Scientist: How does a small helical binder grip a surface that mixes acidic and basic side chains with exposed nonpolar ones? That is the problem at this site on a MarR family transcriptional regulator from Cohnella.

The target is: MFERMQQFEDEFKSLHQRQLAESRGQRREMLERDLSNTRTMLEVLYPVIRSLDDVVLEYEMIALSGIRIYGDAFLRSSGTVLEEENYITHAEQITRKRFSFERARTRSVTALGYAYYPYSRDELEQQPESCRRDLQALISMKLSGTGAGLLELPVVEREALRFAALRLKSFQLVELSDWLRMSKEASSRAARSLVAKGLLVRIGGGEHRCFEFAISDKGRAVMLG

The starting minibinder is: MLTLREAFEELMKKYGKISEVDDKELEEIFKKNNFSDRDQALMYEADSKNNGEDLFFSIEDER

Structure prediction before any mutation:
Amino acid sequence: MFERMQQFEDEFKSLHQRQLAESRGQRREMLERDLSNTRTMLEVLYPVIRSLDDVVLEYEMIALSGIRIYGDAFLRSSGTVLEEENYITHAEQITRKRFSFERARTRSVTALGYAYYPYSRDELEQQPESCRRDLQALISMKLSGTGAGLLELPVVEREALRFAALRLKSFQLVELSDWLRMSKEASSRAARSLVAKGLLVRIGGGEHRCFEFAISDKGRAVMLG
Amino acid sequence: MLTLREAFEELMKKYGKISEVDDKELEEIFKKNNFSDRDQALMYEADSKNNGEDLFFSIEDER
Repeated sequence: MFERMQQFEDEFKSLHQRQLAESRGQRREMLERDLSNTRTMLEVLYPVIRSLDDVVLEYEMIALSGIRIYGDAFLRSSGTVLEEENYITHAEQITRKRFSFERARTRSVTALGYAYYPYSRDELEQQPESCRRDLQALISMKLSGTGAGLLELPVVEREALRFAALRLKSFQLVELSDWLRMSKEASSRAARSLVAKGLLVRIGGGEHRCFEFAISDKGRAVMLG
Repeated sequence: MLTLREAFEELMKKYGKISEVDDKELEEIFKKNNFSDRDQALMYEADSKNNGEDLFFSIEDER
């Protein structure tokens, strides 16, 4: 009993410190916040997860609306976003706009190809075995999750590569900018980074001002894995 | 006119959660400050990560 609790505590602390040290920008700010609710959820689910090496805390995604959203915990092997939802927030006096935002957020996670798997604090506390059984069922049913190469990309690059993979042909920088809902400058940085990584190729007559790109064979393999 | 961060911080100090704010008050604040649907979504995402212990963090748009 004590040894399993201490093992989890040490593993979570190590995970959090590692990911905080590796983080930048807005995700770093999310990781600097109190993650005790996420820790509690992961502790309940630990007998099923078995190792926190598979976990990404505050997993950064770009929602369909174009904003950054952060999944509490992401299971890499199953492509699953785990979230703790507080009952008071959703059940009693949620605004209609907040409710609609939550529905859209769920659709964004689904549209990215992930499983959205929320737990309430109440069920984690009152019915922990049911929570574990439900996660085990999901893991048993799912195919392998997101490939490791894709998860190593910054979120904007992940979305740019996803866009490139959806194209049957080359695309212009302006099209990528529209898809990402970001400036041409930010989109160009992402595209150039992907070219440098061999995941996109430049398309065009001249090599001086190429604003046209296509996914490479390597980039397509990263998306499929 | 408040920035999105200023509005979020004031609401969190007063209520602790955006979900506990009266619908009419929220709509008035959004209208007064010209918060777009995107701004509102950023506020709700920030609120979803706040469990009452951290009243302040950066809300940034990379556009």

Colleague: It has to complement both charge and shape. Every structure and binding outcome here is a prediction from a modeled complex, not a measurement. The starting binder has no reliable placement on the target, and it serves as the template until a design improves on it.

Scientist: What happens with the binder substitutions D23Q in helix 2 and R38L and K49V in helix 3?

Colleague: They are predicted to impair binding. Three charges go, but neither version docks convincingly, so contacts cannot say why.

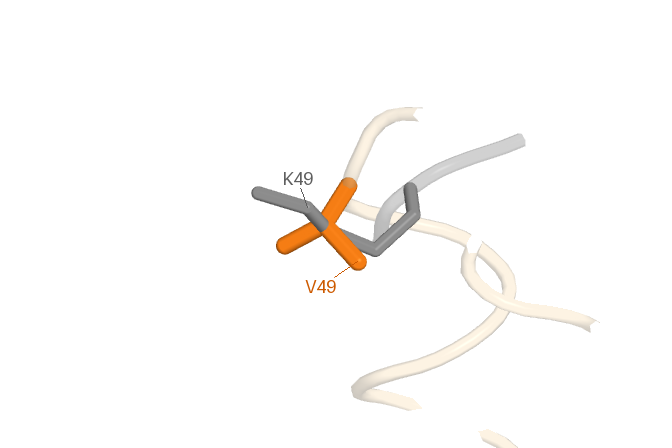
K49V, with the old binder laid onto the new pose and no target residue near enough to draw; close-ups show old side chains gray, new ones orange and target residues blue. Each close-up shows one of several predicted models, with close polar atoms joined by dashes; the text follows the consensus of the predictions, so the two can differ.

Scientist: And I29V in helix 2, with D47P and S48F in helix 3?

Colleague: The prediction is impaired binding, again without a dependable pose. Proline may disrupt helix 3, though that is only an inference.

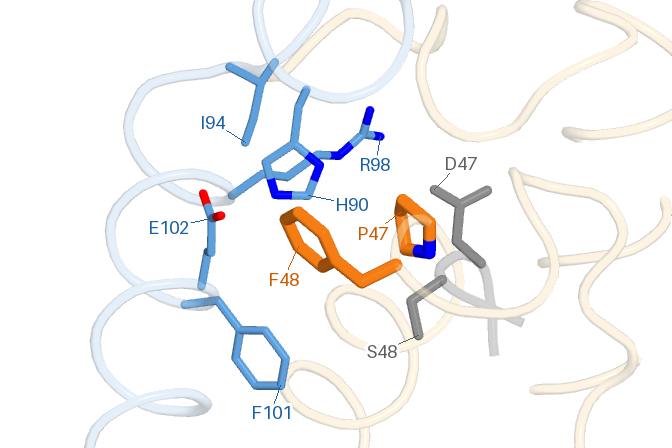
S48F and D47P, with target residues I94, R98, F101 and E102.

Scientist: What about E27D in helix 2 with S48R?

Colleague: This pair is predicted to improve binding and becomes the template. A credible pose emerges: R48 forms salt bridges with the target's E83, E85 and E102 and hydrogen-bonds to its Y116, while D27 pairs with target K97. Those acids plausibly offset the nearby positive charges of target R98 and R105, though the credit may be shared with D27.

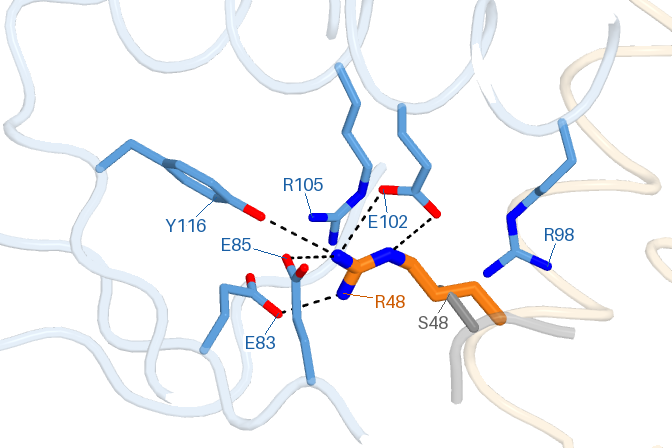
S48R, with target residues E83, E85, E102 and Y116.

Scientist: Suppose helix 3 takes L42F and R48K.

Colleague: Predicted binding is essentially unchanged, so the template stays. Lysine keeps the bridge to target E102 but loses E83, E85 and Y116. Phenylalanine only grazes target I67, where leucine packs. A new backbone hydrogen bond between binder Y44 and target R98 may compensate.

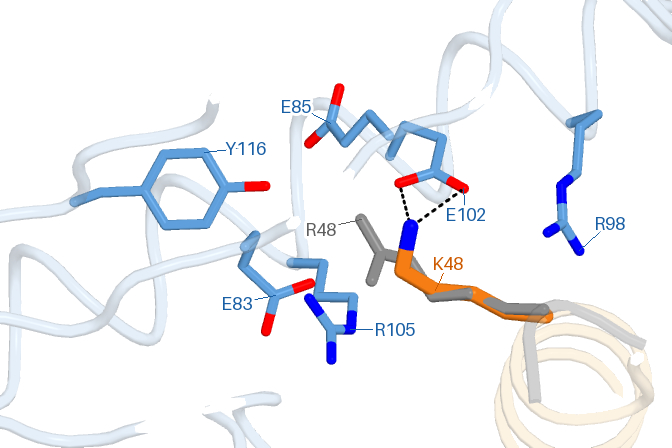
R48K, with target residues E83, E85, E102 and Y116.

Scientist: How about R38Q with I59M in helix 4?

Colleague: Together they are predicted to impair binding, and the pose becomes uncertain. In the template, R38 hydrogen-bonds to the backbone of target G66 and I59 has no lasting contact, so losing the arginine is the likelier cause.

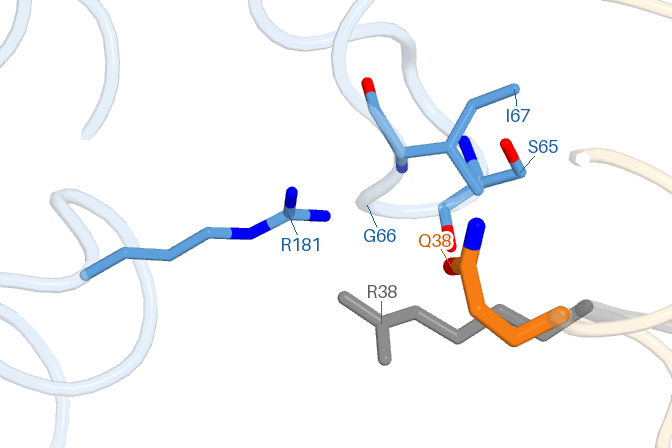
R38Q laid onto the earlier design's pose, with target residues S65, G66 and I67.

Scientist: What of L42V, E60L in helix 4 and R63H at the tail?

Colleague: Binding is predicted to improve, giving a new template. The substituted residues don't explain it: valine packs against target I67 as leucine does, and positions 60 and 63 make no stable contact. Elsewhere, binder F30, L55 and F57 gain packing on target K97, R33 and M30, respectively.

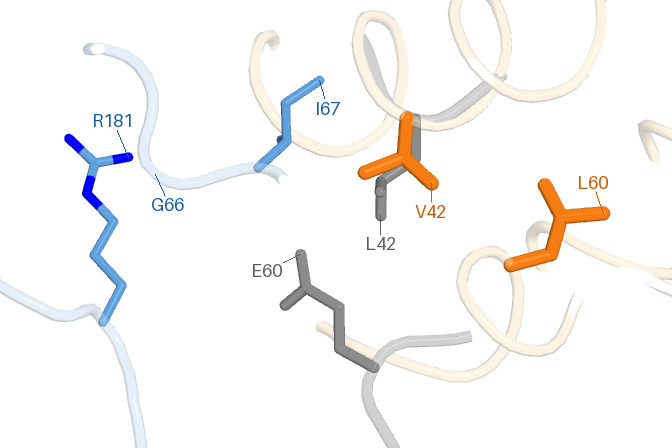
L42V and E60L, with target residues G66, I67 and R181.

Scientist: And V42L with I59M?

Colleague: The models predict improved binding, and both carry forward. Position 42 still rests on target I67. Position 59 trades target Q26 for M30 and Y70, nonpolar surfaces that may suit a flexible methionine. So the earlier setback with I59M may well reflect its partner, R38Q.

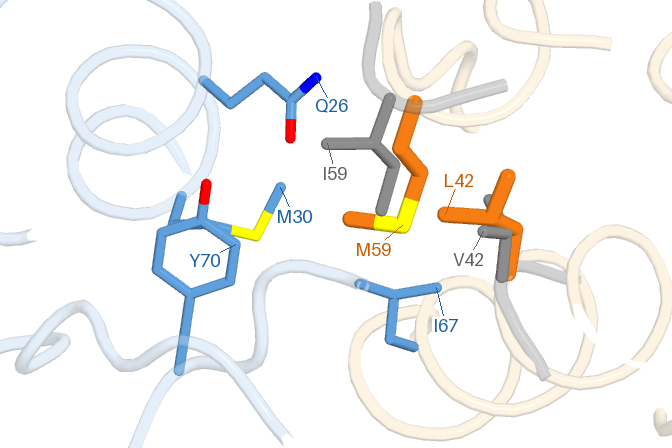
I59M and V42L, with target residues Q26, M30, I67 and Y70.

Scientist: What do K17G and S19V, in the loop before helix 2, do alongside R48G?

Colleague: They are predicted to impair binding severely, leaving no trustworthy pose. K17 and S19 have little contact to lose. Glycine, however, erases the salt bridges of R48 and can loosen a helix, making it the main suspect.

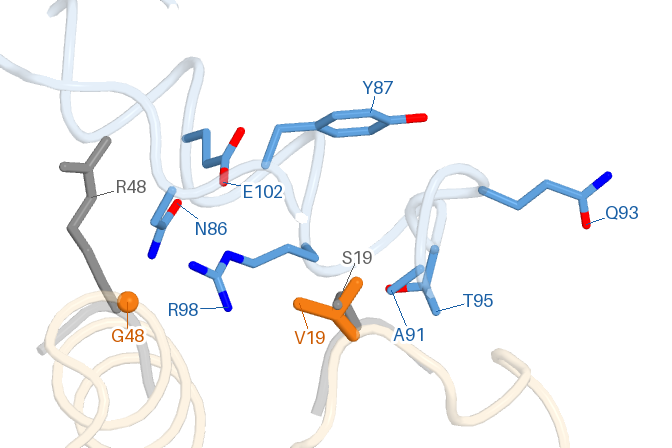
R48G and S19V, with target residues Q93, T95, R98 and E102.

Scientist: What about I18R in that loop, D23P, and E62V in helix 4?

Colleague: Predicted binding is greatly impaired. Proline gives up the hydrogen bond from D23 to the target's R96 backbone, and binder D27 loses its bridge to target K97. Valine replaces a hydrogen bond to target Q26 with packing on Q26 and R68, while position 18 stays uninvolved. Lost polar contacts may be responsible.

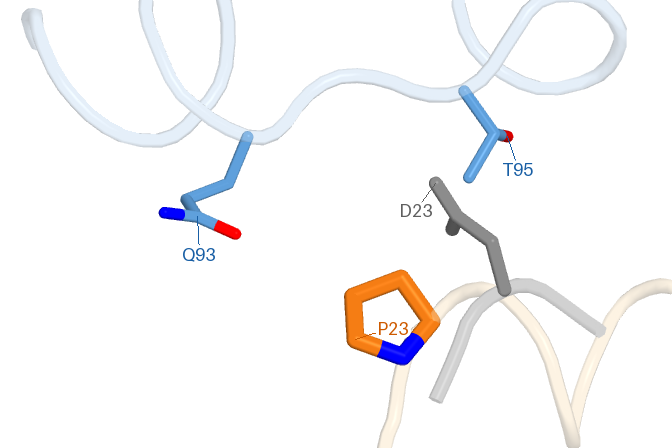
D23P, with the old binder laid onto the new pose, and target residues Q93 and T95.

Scientist: And K49A with E62R?

Colleague: This design is predicted to impair binding. K49 bridges to target E58 and D72 and hydrogen-bonds to the Y70 backbone; alanine still packs on target M30 and R33 but cannot make those bonds. Position 62 also loses its bond to target Q26, so either substitution could matter.

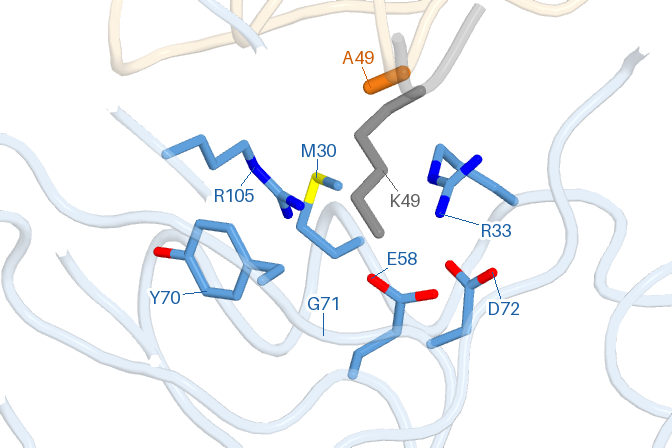
K49A, with target residues M30, E58, Y70 and D72.

Scientist: What follows from D23Q with E45V in helix 3?

Colleague: A large impairment of binding is predicted, with no settled placement. The template's E45 packs on target I69, bonds to the Y70 backbone and pairs with R105. Valine can do neither polar job, although removing the charge of D23 may contribute too.

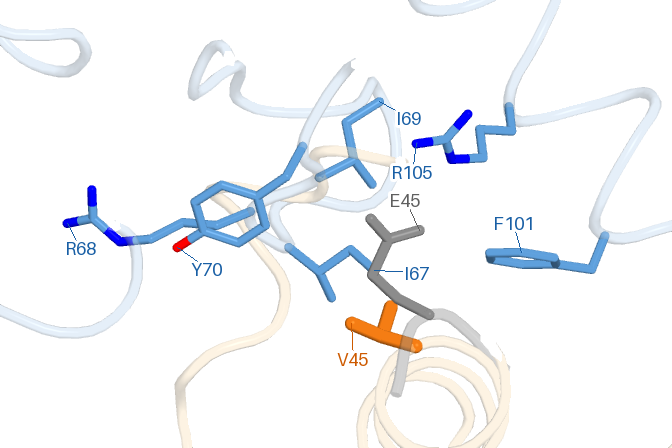
E45V laid onto the earlier design's pose, with target residues I69, Y70 and R105.

Scientist: Consider V21K in the loop, F30W in helix 2 and K49Q.

Colleague: These are predicted to impair binding sharply. Position 21 still just brushes target T95, and tryptophan packs more fully on target K97. Neutral glutamine drops the bridges to target E58 and D72, probably costing more than that packing gains.

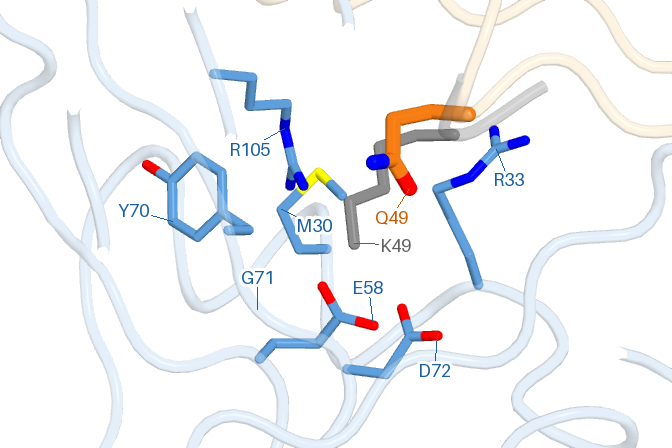
K49Q, with target residues M30, E58, Y70 and D72.

Scientist: What about D27Q with K49R?

Colleague: Here the prediction is for impaired binding. Arginine reproduces the lysine's contacts, while Q27 turns the salt bridge with target K97 into a hydrogen bond and packing. That points toward position 27, without excluding a cost from the bulkier arginine.

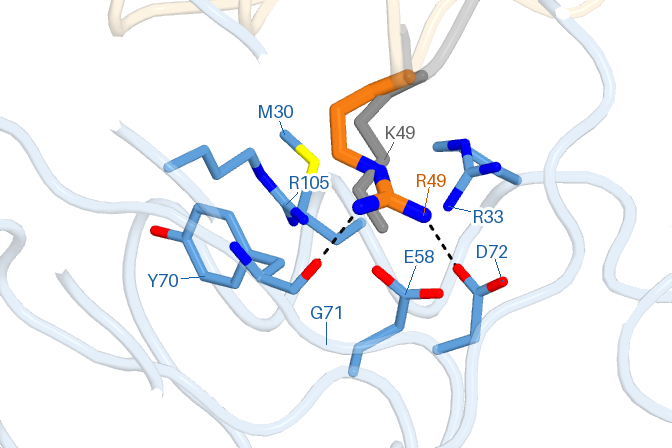
K49R, with target residues M30, E58, Y70 and D72.

Scientist: And R48I, with F57Q and E62S in helix 4?

Colleague: They are predicted to impair binding heavily, and no clear pose survives. The replaced residues supply the R48 salt bridges, packing on target M30 and a bond to target Q26. Isoleucine cannot answer the target's acids, but the three losses are inseparable.

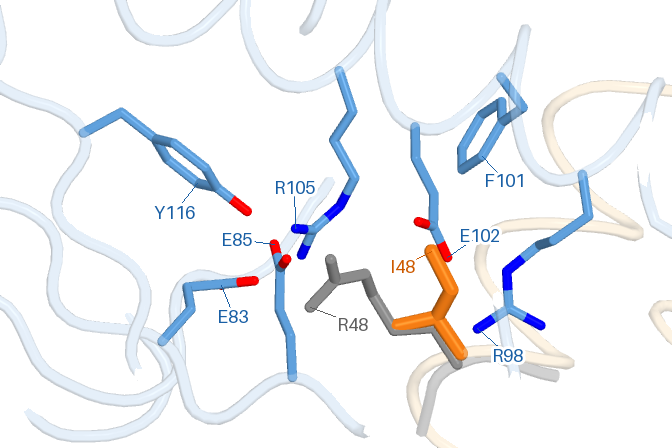
R48I, with target residues E83, E85, E102 and Y116.

Scientist: How does S19Y fare with K49Q?

Colleague: It is predicted to impair binding. Tyrosine packs against target Q93 and R98, which serine only skims, but glutamine again forfeits target E58 and D72. The added packing apparently does not make up for that.

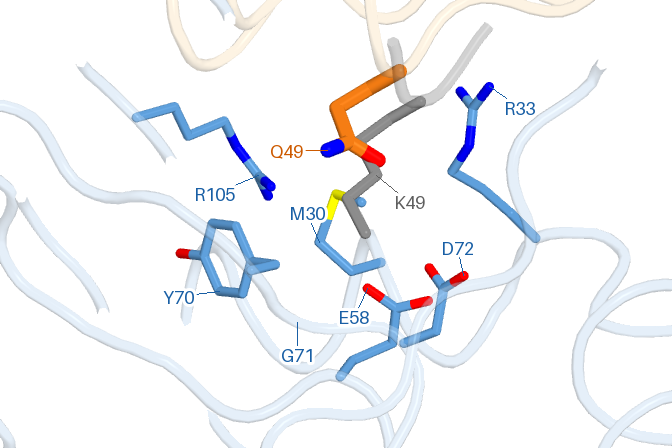
K49Q, with target residues R33, E58, Y70 and D72.

Scientist: What about D23S, K49N and F57L?

Colleague: The models predict badly impaired binding and a shifted pose. Asparagine retains only packing on target M30, serine loses the bond to the target's R96 backbone, and leucine lets go of M30. All three side chains are smaller, and may simply fall short.

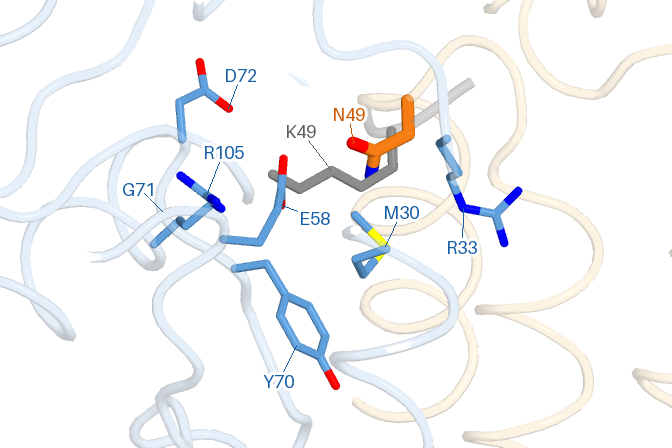
K49N, with target residues M30, E58, Y70 and D72.

Scientist: And K31E in helix 2, with N51Y in the loop after helix 3?

Colleague: Both are kept, as the pair is predicted to improve binding. Asparagine scarcely reaches target D34, whereas tyrosine packs on target M30. Position 31 goes from no steady contact to lightly touching target K97, where an acid should be more welcome. The pose shifts: binder D23 gains a bridge to target R98 as D27 loses its bridge to K97. Neither substitution can take sole credit.

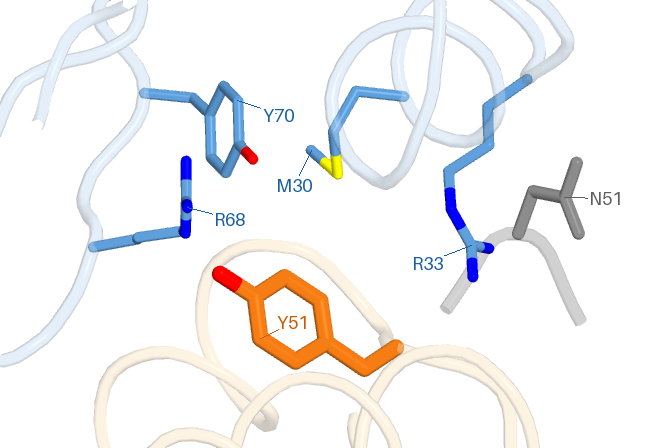
N51Y, with the old binder laid onto the new pose, and target residues M30, R33 and Y70.

Scientist: Which design is best overall?

Colleague: That one, which has a confident interface and is predicted to bind far better than the start. It carries E27D, K31E, S48R, N51Y, I59M, E60L and R63H.

Its sequence is: MLTLREAFEELMKKYGKISEVDDKELDEIFEKNNFSDRDQALMYEADRKNYGEDLFFSMLDEH

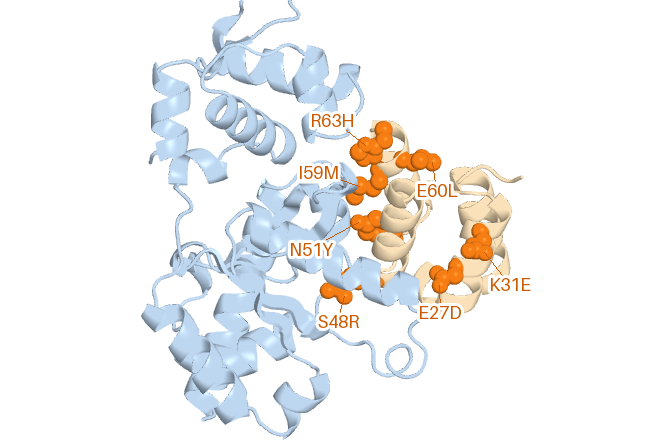
The final complex, with the target pale blue, the binder pale orange and side chains that differ from the start as orange spheres.

Scientist: So what does this target want from a binder?

Colleague: The predictions favor matched charges along helix 3: a long basic side chain at 48 for target E83, E85 and E102, lysine at 49 for target E58 and D72, and glutamate at 45 for target R105. They also favor binder acids at 23 and 27, near target R98 and K97, and glutamate at 62, which ends up paired with target R68.

Around those charges, the models favor packing: an aliphatic residue at 42 on target I67, tyrosine at 51 on target M30, and methionine at 59 on target Y70. They argue against neutral residues at 45 or 49, glycine or isoleucine at 48, and proline in the helices. Since every design combines substitutions, each of these preferences remains an inference.